Changing a two-helix binder against the helical surface of a DUF2486 family protein

The surface covered by the binder is a mostly helical face of a DUF2486 family protein from Sphaerotilus. Much of it is greasy, built from leucine, alanine, valine and isoleucine, but charged residues, both arginines and glutamates, are scattered among them. A binder therefore has to bury apolar side chains and also answer those charges. The structures and the binding effects described here were all computed; none was measured in a laboratory.

Target sequence: MTVPPRAPPDDVPTLTEVVRPSDLAVSLAVPVVPIESSIDEERLALQILGDVQARADALLESGLRACLPLLLEQLVEGLIPALRAELSSGLADAVRQAVARELAQSRAP

The binder is a minibinder of two helices joined by a short loop.

Starting binder sequence: NNPNSSLSEAEIYRRVAAEIAPKAEKAVGEIIQAHKDILEEAKRNPGMSEEDVYKKILARGRKIIRRL

Backbone model:
Amino acid sequence: MTVPPRAPPDDVPTLTEVVRPSDLAVSLAVPVVPIESSIDEERLALQILGDVQARADALLESGLRACLPLLLEQLVEGLIPALRAELSSGLADAVRQAVARELAQSRAP
Amino acid sequence: NNPNSSLSEAEIYRRVAAEIAPKAEKAVGEIIQAHKDILEEAKRNPGMSEEDVYKKILARGRKIIRRL
Repeated sequence: MTVPPRAPPDDVPTLTEVVRPSDLAVSLAVPVVPIESSIDEERLALQILGDVQARADALLESGLRACLPLLLEQLVEGLIPALRAELSSGLADAVRQAVARELAQSRAP
Repeated sequence: NNPNSSLSEAEIYRRVAAEIAPKAEKAVGEIIQAHKDILEEAKRNPGMSEEDVYKKILARGRKIIRRL
């Protein structure tokens, strides 16, 4: 909402699919000045997922392996892959939704 | 150059990671705690088979993960 208080000149295009900062003034309906929201939503989500997932997987495995050294070693060996698969799916959904939300907020006005 | 405070890719990365990473860590901690609780329940209930324990922990984990 509040634009930074900048001295003129104003930038345009305000929110259009074209990016024409006034310094470039390059909005000639031209393929030469392609405005590209260069953010690839799926690629960004996969990058974030990879980092978050790696840490979460490590915590899950170490935590379950440390829980009980008892008779439950076989149980844990079966639980780790099953819970890892569920966590991966849930994290992928959560990250994808968060990236989409942030991108929508970034484009909306 | 964007005077409209558009977020860069790096900033969206940071915001999403800052939101999701703690939630993931909390969910994992809850799964670990549920694992401990259910094992303690199994000690008090010798009728619970190993398969019952496995299914109960997995179902609880799915419920926790669904809240992400």

In the starting model, the binder's first helix did most of the work. Its I12, V16 and I20 lay against target residues that included L44, I48, V95 and A98, while its E9, R15 and E19 formed salt bridges with the target's R43, E102 and R101. On the second helix, Y54, I57, L58 and I65 covered L75, L79, L83 and L87, and R62 paired with E86. Each variant below is compared with the incumbent, the best design up to that point.

The first variant carried H35→D, in the first helix. It was predicted to bind more tightly than the starting design, and it became the incumbent. H35 had rested against the target's L64 and C67; D35 kept only a light touch on L64, while the binder's I32 gained contact with that leucine. An acid beside apolar residues is not an obvious gain, and the contacts do not explain it.

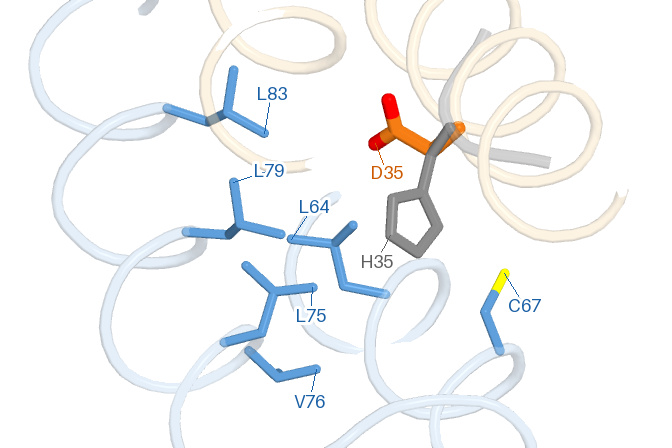
H35→D in close-up, with the old side chain gray, the new one orange and target residues such as L64, C67 and L79 blue. These views use one predicted model apiece and draw its polar contacts as dashes; only those that persist from model to model count as bonds in the text.

The next variant carried L39→A, one helical turn further along. Predicted binding improved greatly, and the change was carried forward. L39 had packed against the target's L71; A39 met both L70 and L71, and the binder's K36 also reached L70, though I32 lost its contact with L64. The smaller side chain may have relieved crowding here.

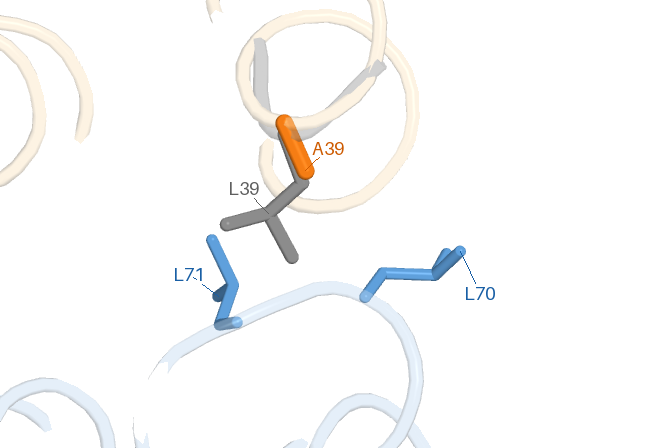
L39→A in close-up near the target's L70 and L71, with the old binder laid onto the new pose.

Another variant combined L7→M, I20→V and D35→N. With these in the sequence, affinity was predicted to be far lower, so the incumbent stayed. M7 still met the target's S106, and N35 touched both L64 and C67. V20, however, kept only V95, where I20 had also covered A94 and A98. The shorter valine probably filled that patch less well, but the changes came together and the loss cannot be assigned to any one of them.

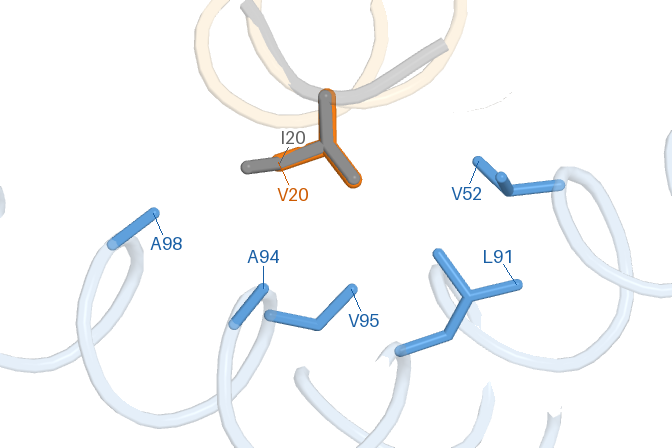
I20→V in close-up, with target residues including A94, V95 and A98.

V16→Y, E19→D and I65→Y were then introduced together. The variant was judged much worse than the incumbent in predicted binding and was set aside. In the incumbent, V16 packed among the target's I48, A98 and V99, E19 paired with R101, and I65 lay on E86 and L87. The model gave no dependable placement for the replacements. Tyrosine's bulk may have been hard to fit where valine or isoleucine had sat, but the shares of blame remain unknown.

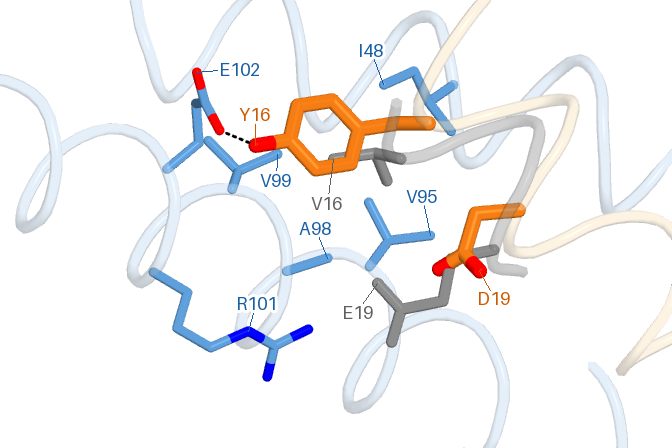
V16→Y and E19→D in close-up, with target residues including I48, A98, V99 and R101.

On the second helix, R62→Q was tested alone. The predicted effect on binding was no real change, and the incumbent was kept. R62 had packed on the target's E86 and formed a salt bridge with it; Q62 kept the packing and replaced the salt bridge with a hydrogen bond. That polar substitute was apparently enough.

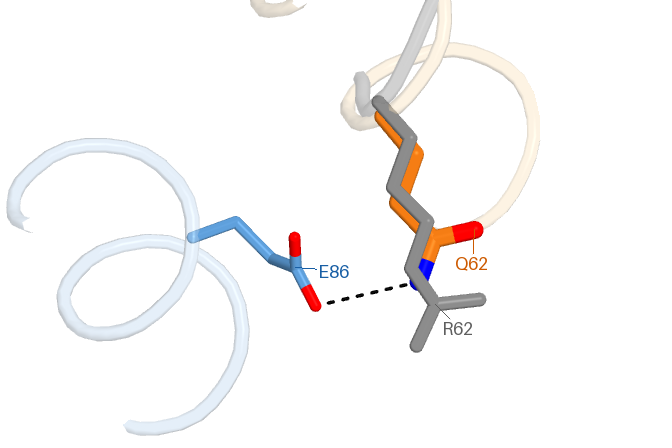
R62→Q in close-up beside the target's E86.

K36→W put a large aromatic side chain in the first helix. It left predicted affinity about where it was, so the incumbent stayed. K36 had lain against the target's C67 and L70, and W36 touched both and added A66. The extra apolar contact brought no predicted gain, perhaps because the lysine's long carbon chain already covered much of this spot.

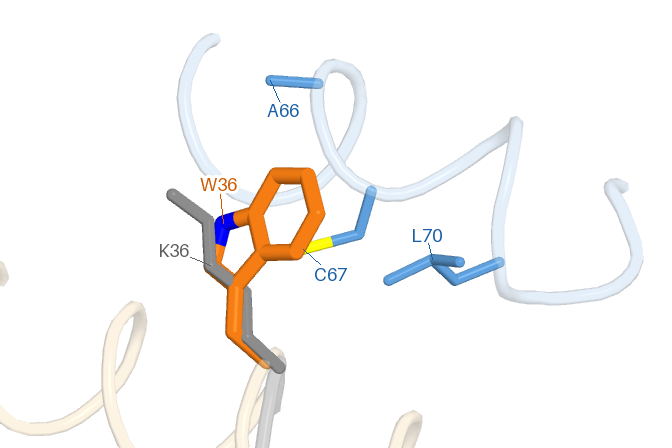
K36→W in close-up, with the target's A66, C67 and L70.

E9→R reversed a charge near the start of the first helix. The variant was predicted to bind about as well as the incumbent, which was retained. E9 had formed a salt bridge with the target's R43 and packed on L44. R9 gave up the salt bridge, kept L44 and gained a hydrogen bond to Q47, which may have offset the loss.

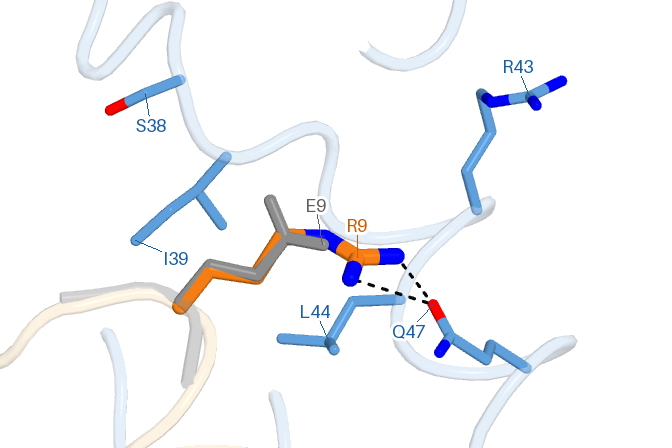
E9→R in close-up, with target residues including R43, L44 and Q47.

D35→M returned to the position of the first change. Predicted binding deteriorated, and D35 was retained. M35 covered more of the target than D35 had, reaching C67 and L71 as well as L64. Elsewhere, the binder's Y13 gained packing on D51, and E9 lost its salt bridge with R43. Losing that bridge had cost little in the E9→R variant, so it is a weak explanation, and the contacts leave the result unexplained.

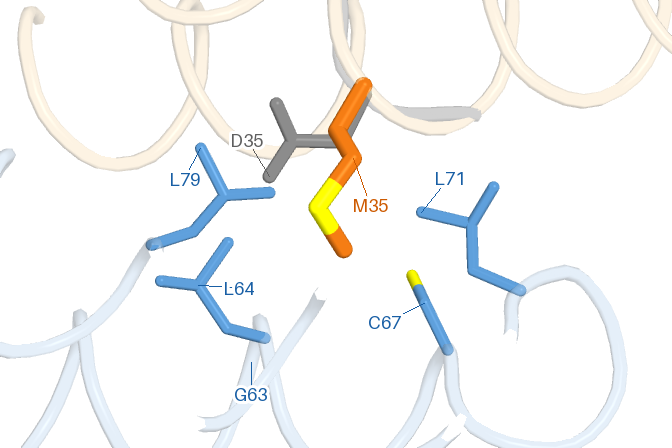
D35→M in close-up, with target residues including L64, C67 and L71.

R15→N, A24→S and A27→V were made together, all in the first helix. Affinity was predicted to be higher with them in place, and the trio was carried into the incumbent. N15 exchanged the salt bridge with the target's E102 for a hydrogen bond while still packing on it. S24 grazed V52, A56 and L91, where A24 had packed on L91 alone, and V27 lightly touched L87, where A27 had made no steady contact. Perhaps several small adjustments added up, but no variant separates them.

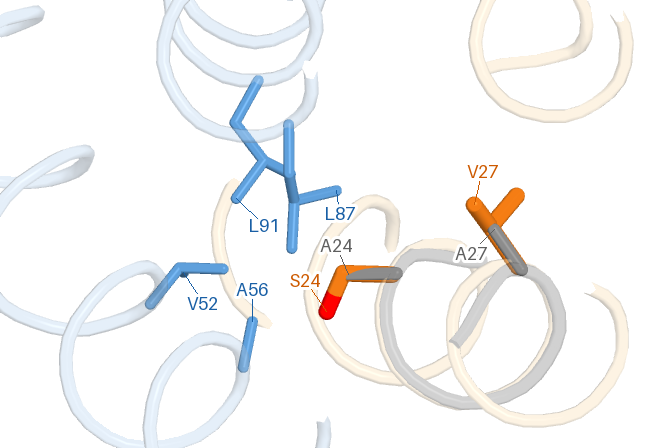
A24→S and A27→V in close-up, with the target's V52, A56, L87 and L91.

The next variant joined E19→W, I32→E and I65→L. Its predicted binding was judged far worse than the incumbent's, and none of the three was kept. E19 had paired with the target's R101, I32 had packed on G63 and L64, and I65 on E86 and L87. No reliable pose emerged for the new side chains. A charged glutamate probably suited the apolar L64 poorly, and tryptophan could not replace E19's charge, but the trio hides the share of each.

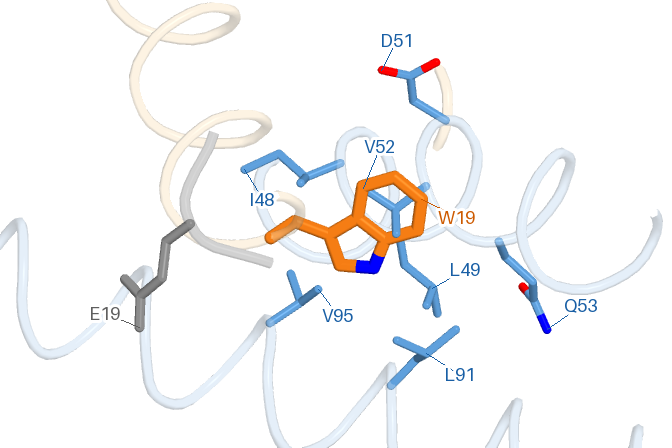
E19→W in close-up, laid onto the earlier design's pose, with target residues including I48, V52 and V95.

Y13→F, I20→A and R44→K formed another combination. The predicted outcome for binding was a large loss, and the incumbent stood. Y13 had packed on the target's L44, Q47 and I48, and I20 on A94, V95 and A98, while R44 had no steady contact. The new side chains could not be placed with confidence. Alanine's small size may have left the patch under I20 poorly filled, though the combination prevents a firm assignment.

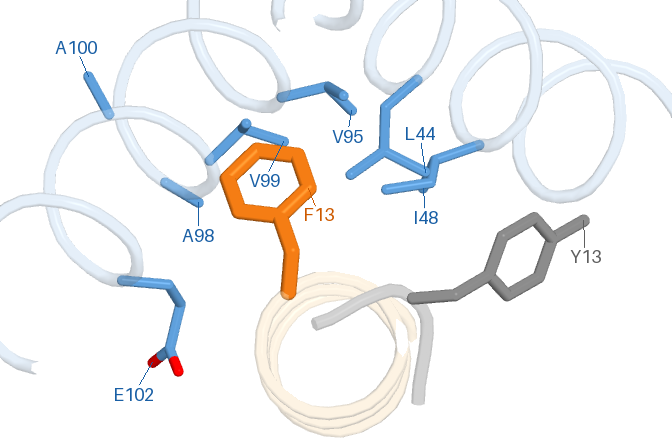
Y13→F in close-up, laid onto the earlier design's pose, with target residues including L44 and I48.

I12→G was made alone. It was predicted to lower affinity severely, and I12 was kept. I12 had packed on the target's L44, E102 and L103, and the model found no trustworthy pose once it was gone. Glycine has no side chain to bury and also tends to loosen a helix, either of which could account for the loss.

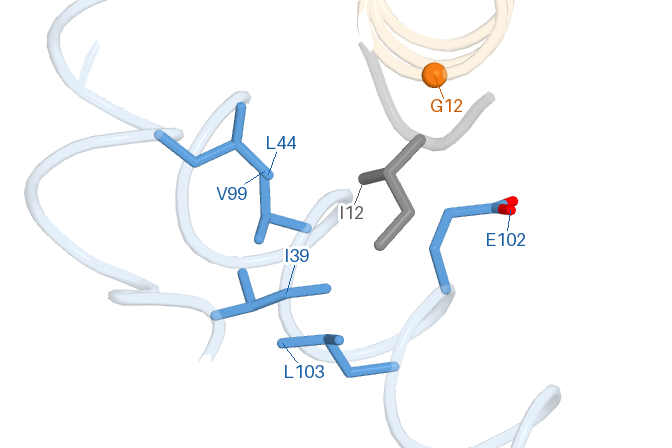
I12→G in close-up, laid onto the earlier design's pose, with target residues including L44, E102 and L103.

A17→Q enlarged a small residue in the first helix. This variant was predicted to bind more loosely than the incumbent, which remained in place. A17 had lightly touched the target's I48 and V52; Q17 touched only V52. A longer, polar side chain was probably a poor match for these apolar neighbors.

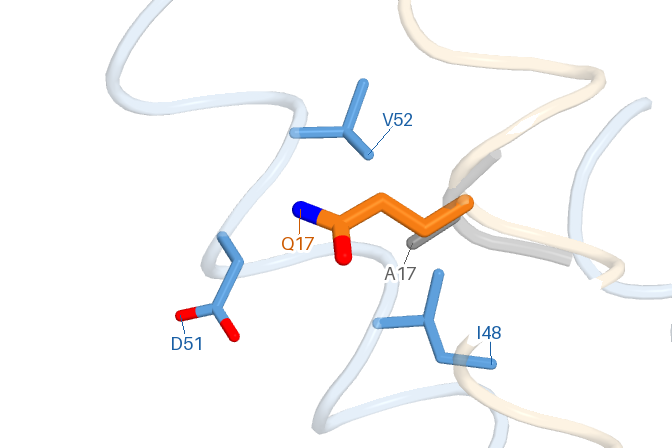
A17→Q in close-up, with the target's I48, D51 and V52.

E25→H altered a charged residue midway along the same helix. Predicted binding worsened, and E25 was kept. E25 had packed on the target's R55 and L59 and formed a salt bridge with R55; H25 kept only L59. The lost charge pairing is the likeliest reason.

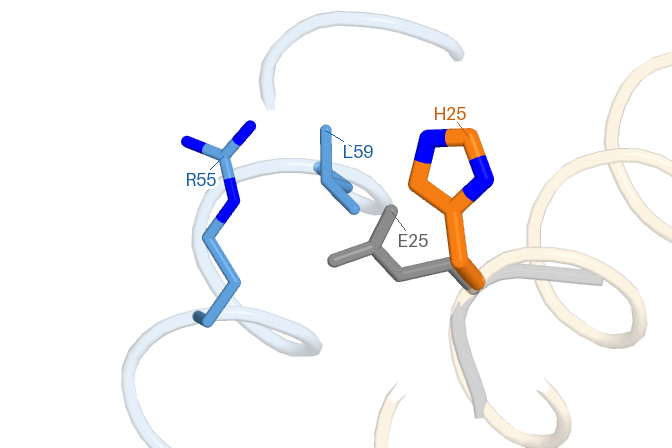
E25→H in close-up beside the target's R55 and L59.

I20→Y, I32→N and R62→H were combined in one variant. With them, affinity was predicted to be much lower, and the incumbent was unchanged. I20 had covered the target's A94, V95 and A98, I32 had met G63 and L64, and R62 had paired with E86. The replacements had no dependable placement. A polar asparagine was probably a poor substitute for I32 against L64, but its part cannot be separated from the others.

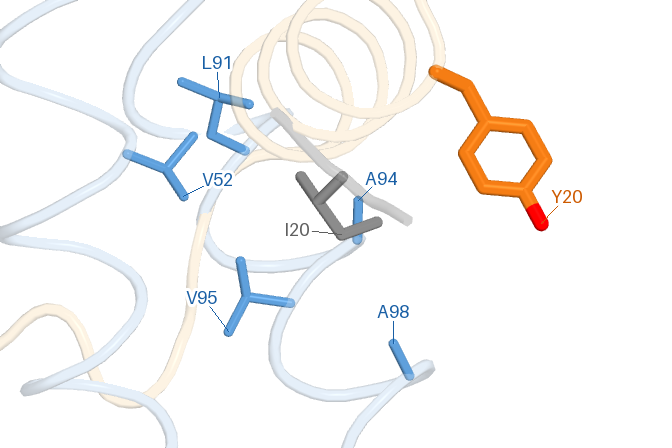
I20→Y in close-up, laid onto the earlier design's pose, with target residues including A94, V95 and A98.

K43→R kept a positive charge near the end of the first helix. The variant was judged worse than the incumbent in predicted binding, and the lysine stayed. K43 had packed on the target's L70, whereas R43 of the binder made no steady contact. The loss of that packing is a plausible cause.

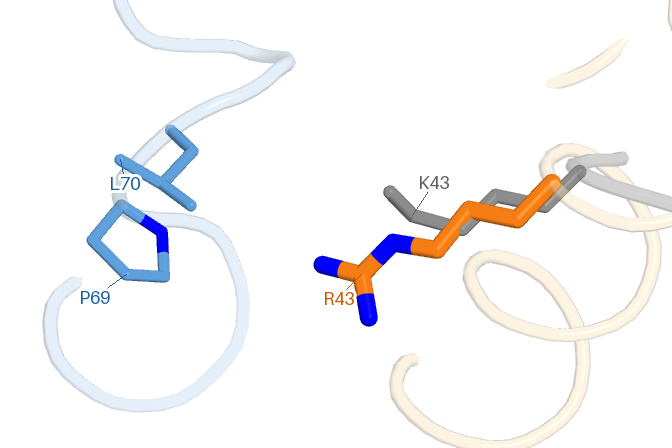
K43→R in close-up beside the target's P69 and L70.

K43→L put an apolar side chain at the same position. The predicted outcome was a large loss, and the incumbent again held. L43 still brushed the target's L70, but more weakly than K43 had. Weaker packing fits both variants at this position, yet it does not explain why leucine fared worse than arginine.

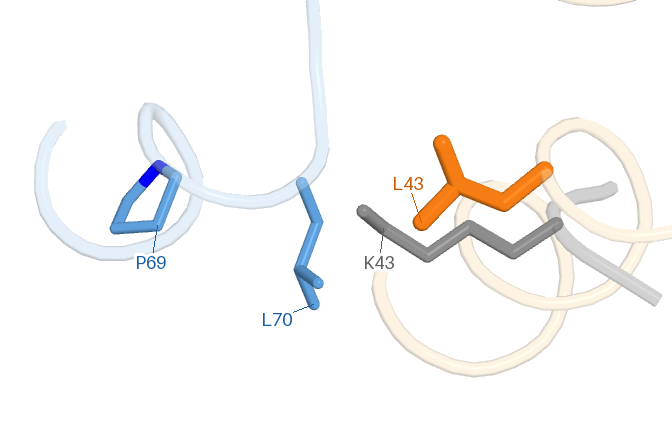
K43→L in close-up beside the target's P69 and L70.

The best design overall was therefore the incumbent carrying H35→D, L39→A, R15→N, A24→S and A27→V. It was predicted to bind far more tightly than the starting design, and its modelled interface was a confident one.

Final binder sequence: NNPNSSLSEAEIYRNVAAEIAPKSEKVVGEIIQADKDIAEEAKRNPGMSEEDVYKKILARGRKIIRRL

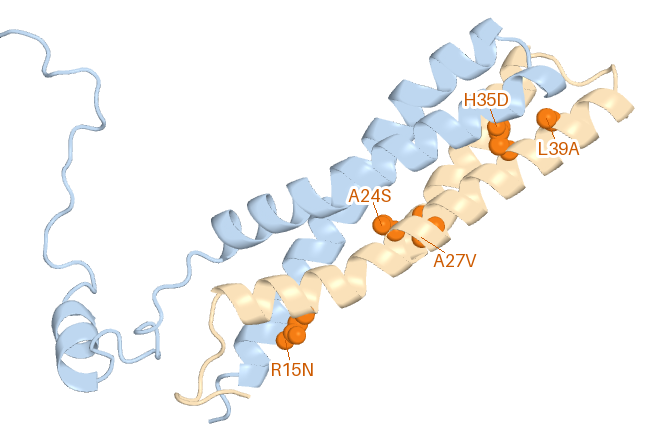
The whole final complex, with the target pale blue, the binder pale orange and the side chains that differ from the start shown as orange spheres.

Taken together, the predictions favor a binder whose first helix presents a firm apolar stripe to this target. I12 is the clearest case, since glycine alone there was heavily penalized. V16, I20 and I32 appear to belong to the same stripe, facing I48, V95, A98 and L64, but they were changed only in combinations, so their individual weight is unproven. Small residues are favored at A17, where glutamine cost affinity, and at position 39, where alanine beat leucine beside L70 and L71.

Charge matters unevenly. E25 should stay acidic to pair with the target's R55, and E19 probably suits R101, though that was never tested alone. By contrast, E9 and R62 tolerated other polar partners for the target's surface, and K36 tolerated tryptophan. Lysine is favored at position 43 over both arginine and leucine. Aspartate is favored at position 35 over histidine and methionine, for reasons the contacts do not reveal. N15, S24 and V27 are best kept as a set until they are tested apart. What the predictions advise against is hollowing out the apolar stripe, putting polar groups into it, or assuming that more contact means tighter binding.